# An antibody Fv against a clostridial Rho N-terminal domain protein

The starting design is an antibody Fv set against a helix-and-loop surface of a Rho termination factor N-terminal domain-containing protein from Clostridium. The structures and outcomes described here are all computational predictions, not measurements.

Target sequence: MSFKLQKLNVVKMVETEDQKKKLISDGYELIEDEKSDGTENPPDGEGATNYSEMTVQDLQSICKENGLTGYSNLSKDDLVKFIQDNLKK

Starting design: VH: EVQLVQSGAEVKKPGESLRISCKGSGYTFTDYHIEWVRQMPGKGLEWMGDINPKNSDTNYSPSFQGHVTISADKSISTAYLQWSSLKASDTAMYYCARRSLSNGLPFDYWGQGTLVTVSS VL: DIVMTQTPLSLPVTPGEPASISCKSSQSLYNSYYKKDLLTWYLQKPGQSPQLLIYWASNRASGVPDRFSGSGSGTDFTLKISRVEAEDVGVYYCQNMFLYPLTFGQGTKLEIK

Structure prediction before any mutation:
Amino acid sequence: MSFKLQKLNVVKMVETEDQKKKLISDGYELIEDEKSDGTENPPDGEGATNYSEMTVQDLQSICKENGLTGYSNLSKDDLVKFIQDNLKK
Amino acid sequence: EVQLVQSGAEVKKPGESLRISCKGSGYTFTDYHIEWVRQMPGKGLEWMGDINPKNSDTNYSPSFQGHVTISADKSISTAYLQWSSLKASDTAMYYCARRSLSNGLPFDYWGQGTLVTVSS
Amino acid sequence: DIVMTQTPLSLPVTPGEPASISCKSSQSLYNSYYKKDLLTWYLQKPGQSPQLLIYWASNRASGVPDRFSGSGSGTDFTLKISRVEAEDVGVYYCQNMFLYPLTFGQGTKLEIK
């Protein structure tokens, strides 16, 4: 289980309650998300790009080709959301 | 304690090659891009390009693509900006700066600058 | 390329008076994942390297006095200085941090009259 915390520009991922408490005491805010399980994928044959089936390397290449910044340290699941949020053209 | 220390001023002639350096200390070098910025005499700031020292991935401004080469040696925490053939229009102050690999973050620390003068 | 346009280019002020600098981008700087406008302000004091003032349009960097504030969203951004001091003299730049190339505005030279 992991916790995602942010202070100013710094985002940290920690895996224990003690680590989370230490970061909160240092002024980090817990970035809560309700997402623990994935949603269903679109049906086959719709022609939609399925980013979740790509590798991290492929997803990073998409970000680079589109000139985006701020993706280098994202996990795969976060990277998929990052692309979906910023490449809605 | 974070520092970016650049190599010293250079006086060159057109057609000569040059490599200037930017050494980072006081932080984990491979956690940050190194950015290069040109400032021509009396002019504003121009972003030239950057490098991710972890994997050597580079990005160039179209204005500088093919004119300069950006590289890094992460074993000595140093990034480089290099010309194979200088032009008089390359006379400028050159800054390095760092930018975190995450969160769309700004250039938070800058080097002191390297003045490059190219004249006949 | 995102074009960053600053106004005014020259800004003479009387000490103690407010100052305001506009920065407009040719397209939105909003990152939908971070829900932030990726716009940064720098000050370059005479003879010095640039220094970070404001990031994400409105966040003051560590050590920046609270008389500096940033505002705006999308394509329109403003830097304000509530009471100009002599040490605020220099050139102010905005920068696009959303898409490569990471373009700067032309700069606004703040001077004491």
């Amino acid at each position: 289980m992991s916790f995602k915390l942010q202070k100013l520009n710094v985002v940290k991922m920690v895996e224990t309650e003690d680590q989370k408490k230490k970061l909160i005491s240092d002024g980090y805010e817990l970035i809560e998300d309700e997402k623990s399980d994935g949603t269903e994928n679109p049906p086959d044959g719709e022609g939609a790009t399925n980013y979740s089936e790509m590798t991290v390397q492929d997803l990073q290449s998409i970000c680079k080709e589109n000139g985006l910044t701020g993706y280098s340290n994202l996990s795969k699941d976060d990277l998929v959301k990052f692309i979906q949020d910023n490449l809605k053209k | 304690e974070v520092q970016l220390v650049q190599s010293g001023a250079e006086v060159k002639k057109p057609g000569e090659s040059l490599r200037i350096s930017c050494k980072g200390s006081g932080y984990t070098f491979t956690d940050y891009h190194i950015e290069w910025v040109r400032q021509m005499p009396g002019k504003g700031l121009e972003w030239m390009g950057d490098i991710n020292p972890k994997n050597s991935d580079t990005n160039y401004s179209p204005s500088f693509q093919g004119h300069v080469t950006i590289s890094a040696d992460k074993s000595i925490s140093t990034a480089y900006l290099q010309w194979s053939s200088l032009k008089a229009s390359d006379t400028a102050m050159y800054y390095c700066a760092r930018r975190s690999l995450s969160n769309g973050l700004p250039f938070d620390y800058w080097g002191q600058g390297t003045l490059v003068t190219v004249s006949s | 390329d995102i074009v960053m346009t600053q106004t005014p280019l020259s800004l003479p002020v009387t000490p103690g008076e407010p100052a305001s600098i506009s920065c407009k981008s040719s397209q939105s700087l909003y990152n939908s994942y971070y829900k932030k406008d990726l716009l940064t302000w720098y000050l370059q004091k005479p003879g010095q390297s640039p220094q970070l003032l404001i990031y994400w349009a409105s966040n003051r960097a560590s050590g920046v006095p609270d008389r500096f504030s940033g505002s705006g969203s999308g394509t329109d951004f403003t830097l304000k200085i509530s009471r100009v001091e002599a040490e605020d003299v220099g050139v102010y730049y905005c920068q696009n941090m959303f898409l490569y190339p990471l373009t700067f505005g032309q700069g606004t030279k703040l001077e004491i009259k």

Residues are numbered sequentially along each chain, and the antibody's are marked heavy or light. CDR-L3 follows the target loop from G67 to T69, while CDR-L1 rests against target G70, L74 and the helix bearing K81, F82, D85 and N86. CDR-H2 gathers around target K64, and CDR-H3 reaches target S72 and N73. Each candidate is made from the baseline, the best design so far, and compared with it.

## CDR-H2 and the other binding loops

What happens with heavy T58Q + light N31Y?

The candidate ranks far lower. In the baseline, the heavy T58 backbone hydrogen-bonds to target K64, and light N31 to target N86. The candidate cannot be placed reliably. A bulky tyrosine may not fit the asparagine's polar niche, but either mutation could be responsible.

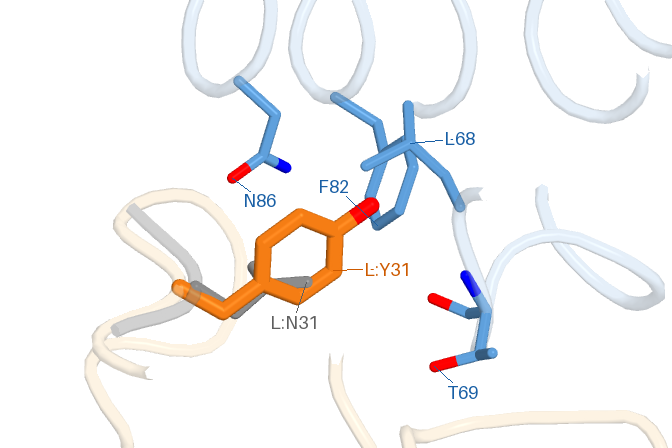
Light N31Y, laid onto the baseline pose near target L68, T69, F82 and N86, with the old side chain gray, the new one orange and target residues blue. The close-ups each come from a single predicted structure, whose polar contacts are dashed; only those that persist from model to model count as bonds in the text.

How does heavy D57V + light L102I fare?

It ranks about the same, and the baseline stays. Valine gives up the salt bridge from heavy D57 to target K64, and light position 102 loses a marginal contact with target T69. New hydrogen bonds from heavy H33 to target S72 and heavy L101 to target N73 may compensate.

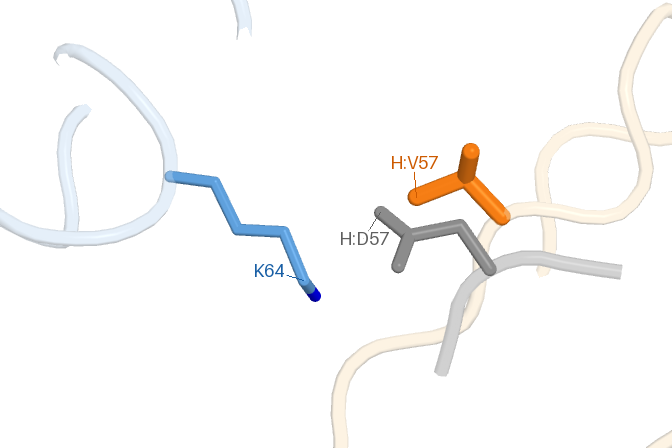
Heavy D57V beside target K64.

What does heavy R99M do in CDR-H3?

It is predicted to bind more tightly and becomes the baseline. The arginine only grazes target T69, and methionine has no lasting target contact, so the contacts do not explain the gain. Removing a charge near a lysine-rich target may help.

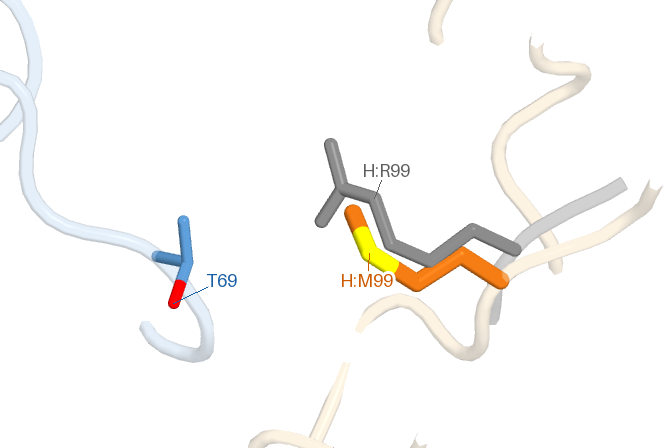
Heavy R99M near target T69.

And heavy N59Y, in CDR-H2?

This candidate ranks lower. Asparagine hydrogen-bonds to target K64, whereas tyrosine packs against that lysine and bonds to target Y71 instead. The larger side chain reaches further, but the compact polar link to K64 appears to be worth more.

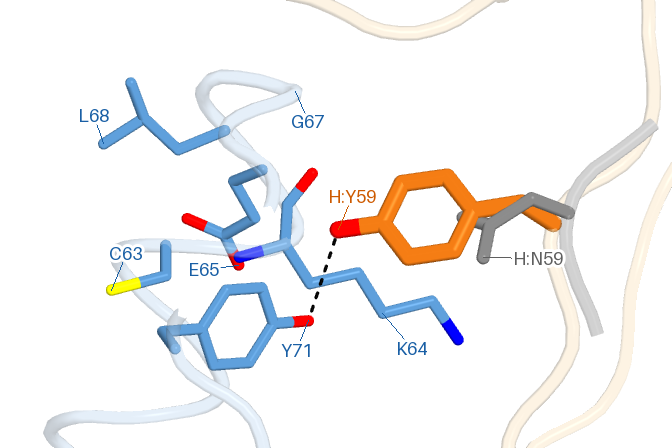
Heavy N59Y among target K64, G67, L68 and Y71.

## CDR-L1 and the target helix

What follows from light Y33N?

Affinity is expected to fall sharply. The tyrosine lies against target L74, K81 and F82, a patch where leucine, phenylalanine and the lysine's carbon chain offer nonpolar surface. With asparagine, no convincing pose emerges, probably because a small polar side chain cannot cover that patch.

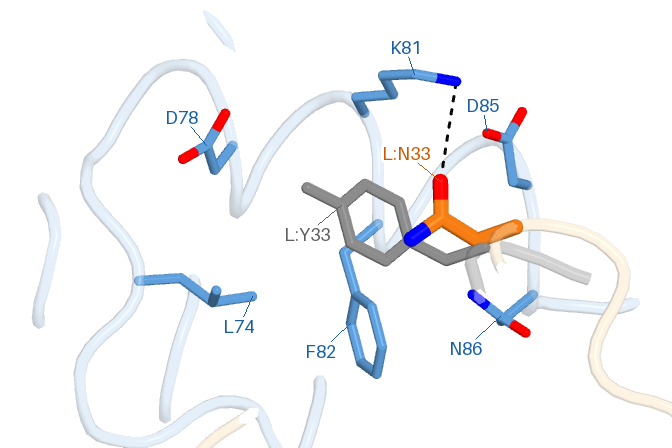
Light Y33N facing target L74, K81 and F82.

How does heavy L101P + light Y33F compare?

Its rank is essentially unchanged, so neither mutation is kept. Phenylalanine preserves the ring's packing and adds target D78, suggesting that the hydroxyl is dispensable. In CDR-H3, proline retains the backbone hydrogen bond to target S72 and adds one to Y71, but stops packing against N73.

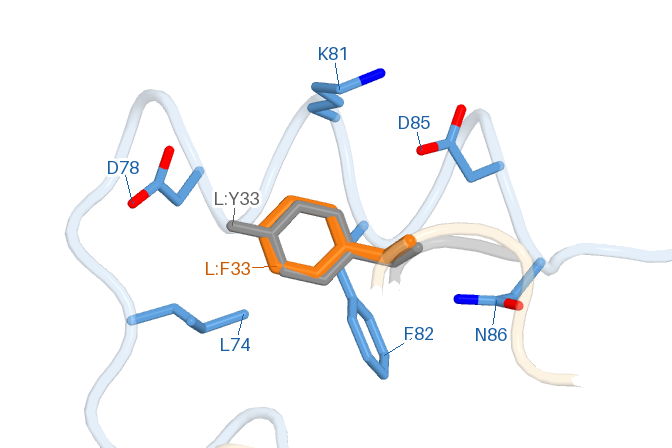
Light Y33F against target L74, D78, K81 and F82.

What about light S32K + light Y33F?

The pair is predicted to stabilize the complex and is carried forward. Like serine, lysine packs against target D85 and hydrogen-bonds through its backbone to N86. Its charge may suit the acidic D85, although no salt bridge appears. Phenylalanine extends the ring's contacts to target D78 and D85. The credit cannot be divided between them.

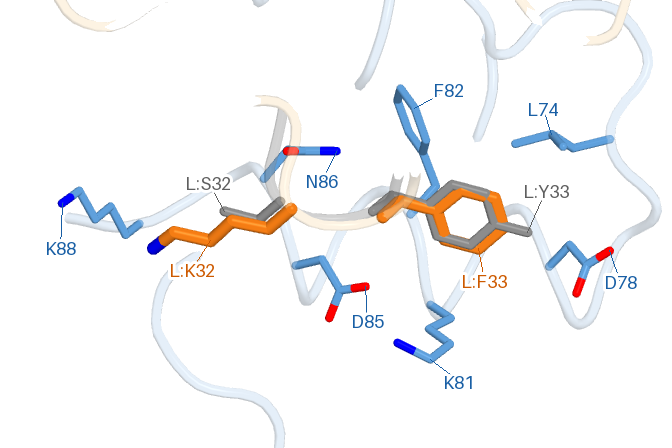
Light S32K + light Y33F beside target L74, D78, K81, F82, D85 and N86.

What comes of heavy M99R + light F33Y?

Weaker binding is predicted. These reversions bring back the arginine's glancing contact with target T69 and withdraw the ring from target D78 and D85. Light F98 gains a backbone hydrogen bond to T69, evidently not enough. The result fits the earlier preference for methionine, though tyrosine may contribute too.

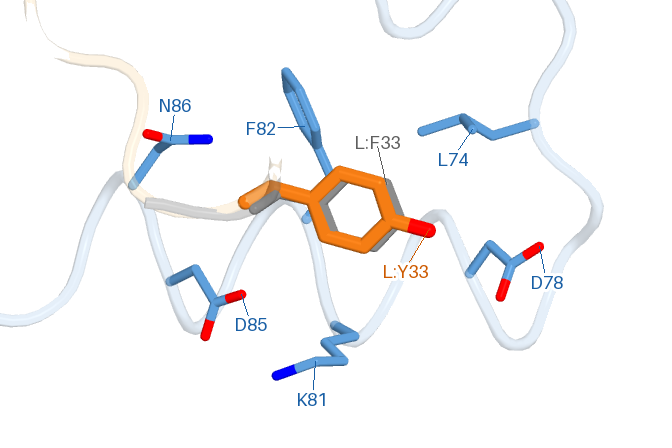
Light F33Y near target L74, D78, K81, F82 and D85.

## The heavy-chain loops

Where does heavy D57N land?

It ranks below the baseline. Aspartate packs against target K64 and forms a salt bridge with it, while the similarly shaped but neutral asparagine holds no stable contact. Charge therefore seems useful here. Valine was tolerated earlier, but in a different background, with a second mutation and new bonds elsewhere.

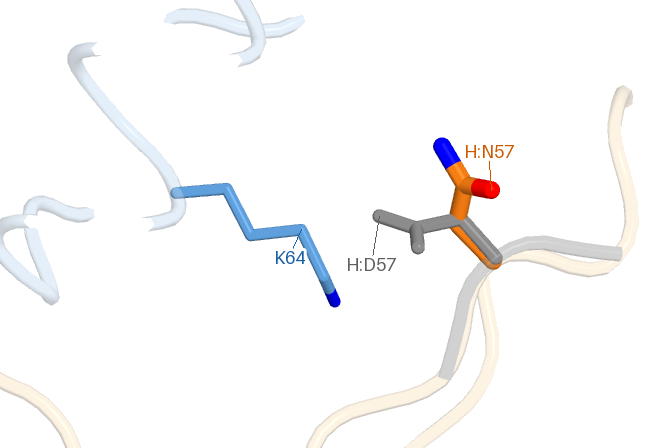
Heavy D57N beside target K64.

What is the effect of heavy H33F + heavy L101P?

Together they are expected to enhance affinity, and both join the baseline. In CDR-H1, phenylalanine packs against target S72, which histidine only brushes. Proline gives up leucine's packing on target S72 and N73 and its backbone bond to N73, merely skimming the loop. Better ring packing or a stiffer CDR-H3 could explain the gain, but neither mutation is tested alone.

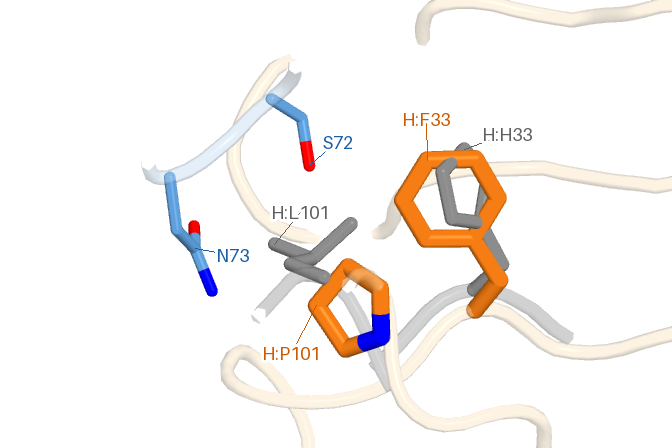
Heavy H33F + heavy L101P near target S72 and N73.

How does CDR-H3 respond to heavy M99R + heavy S102D?

The pair is predicted to destabilize the complex. Unlike serine, aspartate packs against target N73 and hydrogen-bonds to it, and light F98 gains a backbone bond to target T69. However, heavy N59 loses its bond to target K64, and arginine again just grazes T69. The arginine is a plausible cause, since it is also disfavored without S102D.

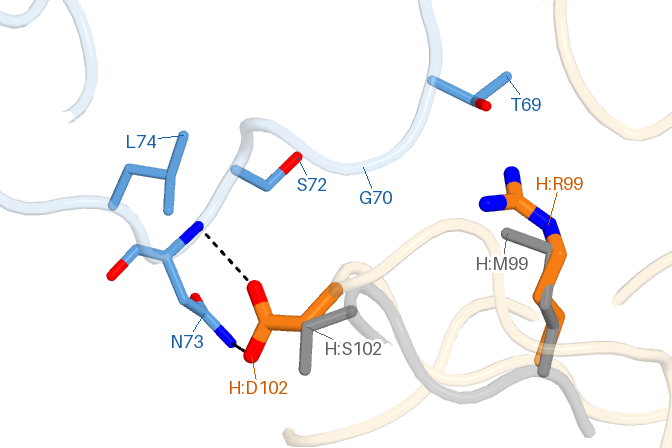
Heavy M99R + heavy S102D beside target T69, S72 and N73.

## CDR-L3 and CDR-L1

What does light Y100V do in CDR-L3?

It is predicted to bind much more weakly. Valine keeps the backbone hydrogen bond and packing with target G67 but no longer reaches T69. Hydrogen bonds from light F98 to target T69 and heavy N59 to target K64 also disappear, suggesting that the tyrosine helps seat both chains.

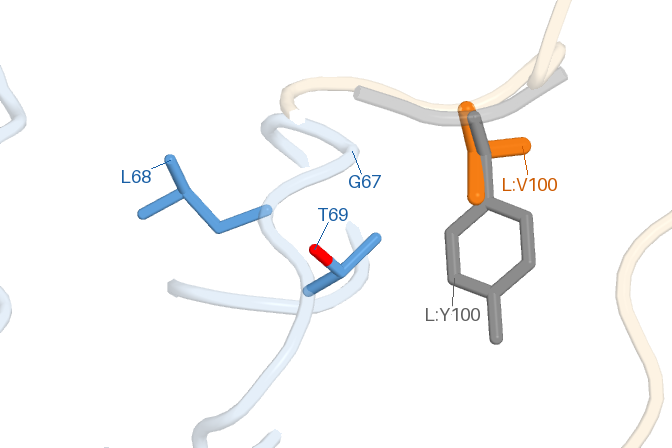
Light Y100V along target G67, L68 and T69.

And light M97L + light Y100V?

This candidate also ranks far lower. Leucine preserves methionine's backbone hydrogen bond to target T69, as a main-chain contact can. The losses match those of Y100V alone, so valine probably accounts for the drop.

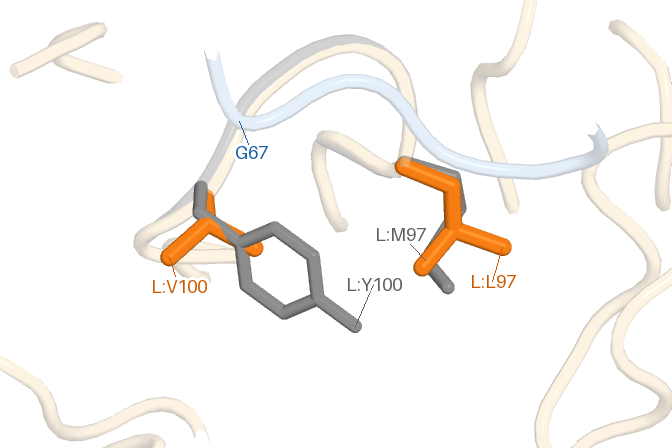
Light M97L + light Y100V near target G67, with the baseline antibody laid onto the new pose.

What happens with heavy F33I + light Y100M?

A large loss of affinity is expected. Isoleucine loses the ring's packing against target S72, although heavy P101 gains a backbone bond there. Methionine keeps tyrosine's contacts with target G67 and T69, yet light F98 again loses its bond to T69. Reach alone may not replace a rigid ring, but the heavy mutation could share the blame.

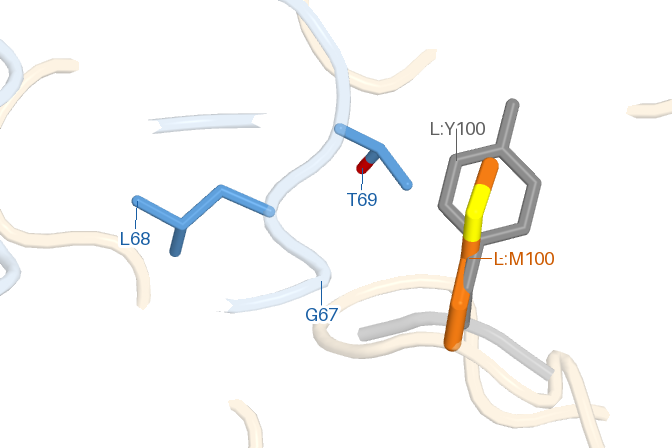
Light Y100M along target G67, L68 and T69.

How does light F33D + light L38S fare in CDR-L1?

It ranks far below the baseline. Phenylalanine covers target L74, D78, K81 and F82, while light L38 only brushes target T69. The candidate's position is too uncertain to assign contacts. Aspartate would strip away nonpolar packing and put negative charge near target D78 and D85, though L38S may also unsettle the loop.

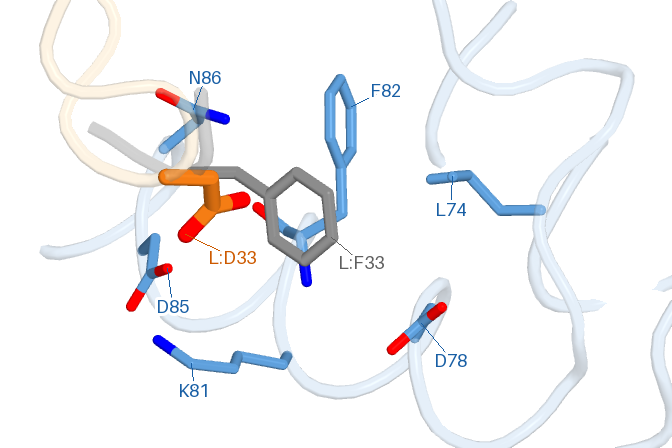
Light F33D, laid onto the baseline pose near target L74, D78, K81, F82 and D85.

## The interface as a whole

The best design carries heavy H33F + R99M + L101P and light S32K + Y33F. It ranks far higher than the start, with moderate confidence in its predicted interface.

Final design: VH: EVQLVQSGAEVKKPGESLRISCKGSGYTFTDYFIEWVRQMPGKGLEWMGDINPKNSDTNYSPSFQGHVTISADKSISTAYLQWSSLKASDTAMYYCARMSPSNGLPFDYWGQGTLVTVSS VL: DIVMTQTPLSLPVTPGEPASISCKSSQSLYNKFYKKDLLTWYLQKPGQSPQLLIYWASNRASGVPDRFSGSGSGTDFTLKISRVEAEDVGVYYCQNMFLYPLTFGQGTKLEIK

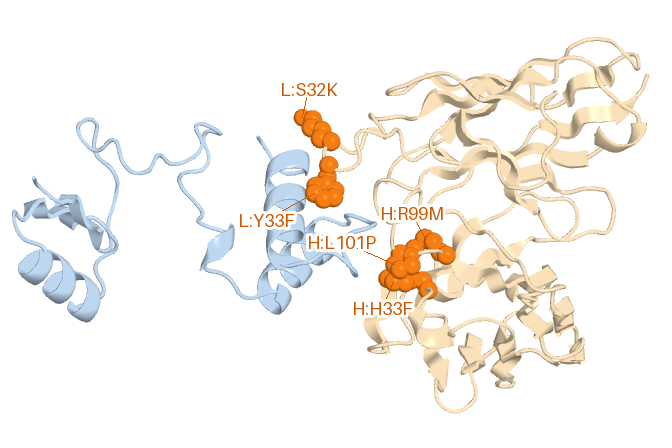
The final complex, with the target pale blue, the antibody pale orange and side chains that differ from the start as orange spheres.

The predictions favor aromatic rings at light 33, over target L74, K81 and F82, and at light 100, beside target G67 and T69. Around the latter, CDR-L3 holds the target loop through backbone hydrogen bonds. Target K64 is best served by an acidic heavy D57 and a compact, polar heavy N59. Methionine is preferred to arginine at heavy 99, despite having no lasting target contact.

Heavy F33 with P101 near target S72, and light K32 with F33 near target D85, are supported as pairs. The predictions argue against small polar side chains at light 33, nonaromatic ones at light 100, and added contacts that come at the cost of the hydrogen bond from heavy N59 to target K64.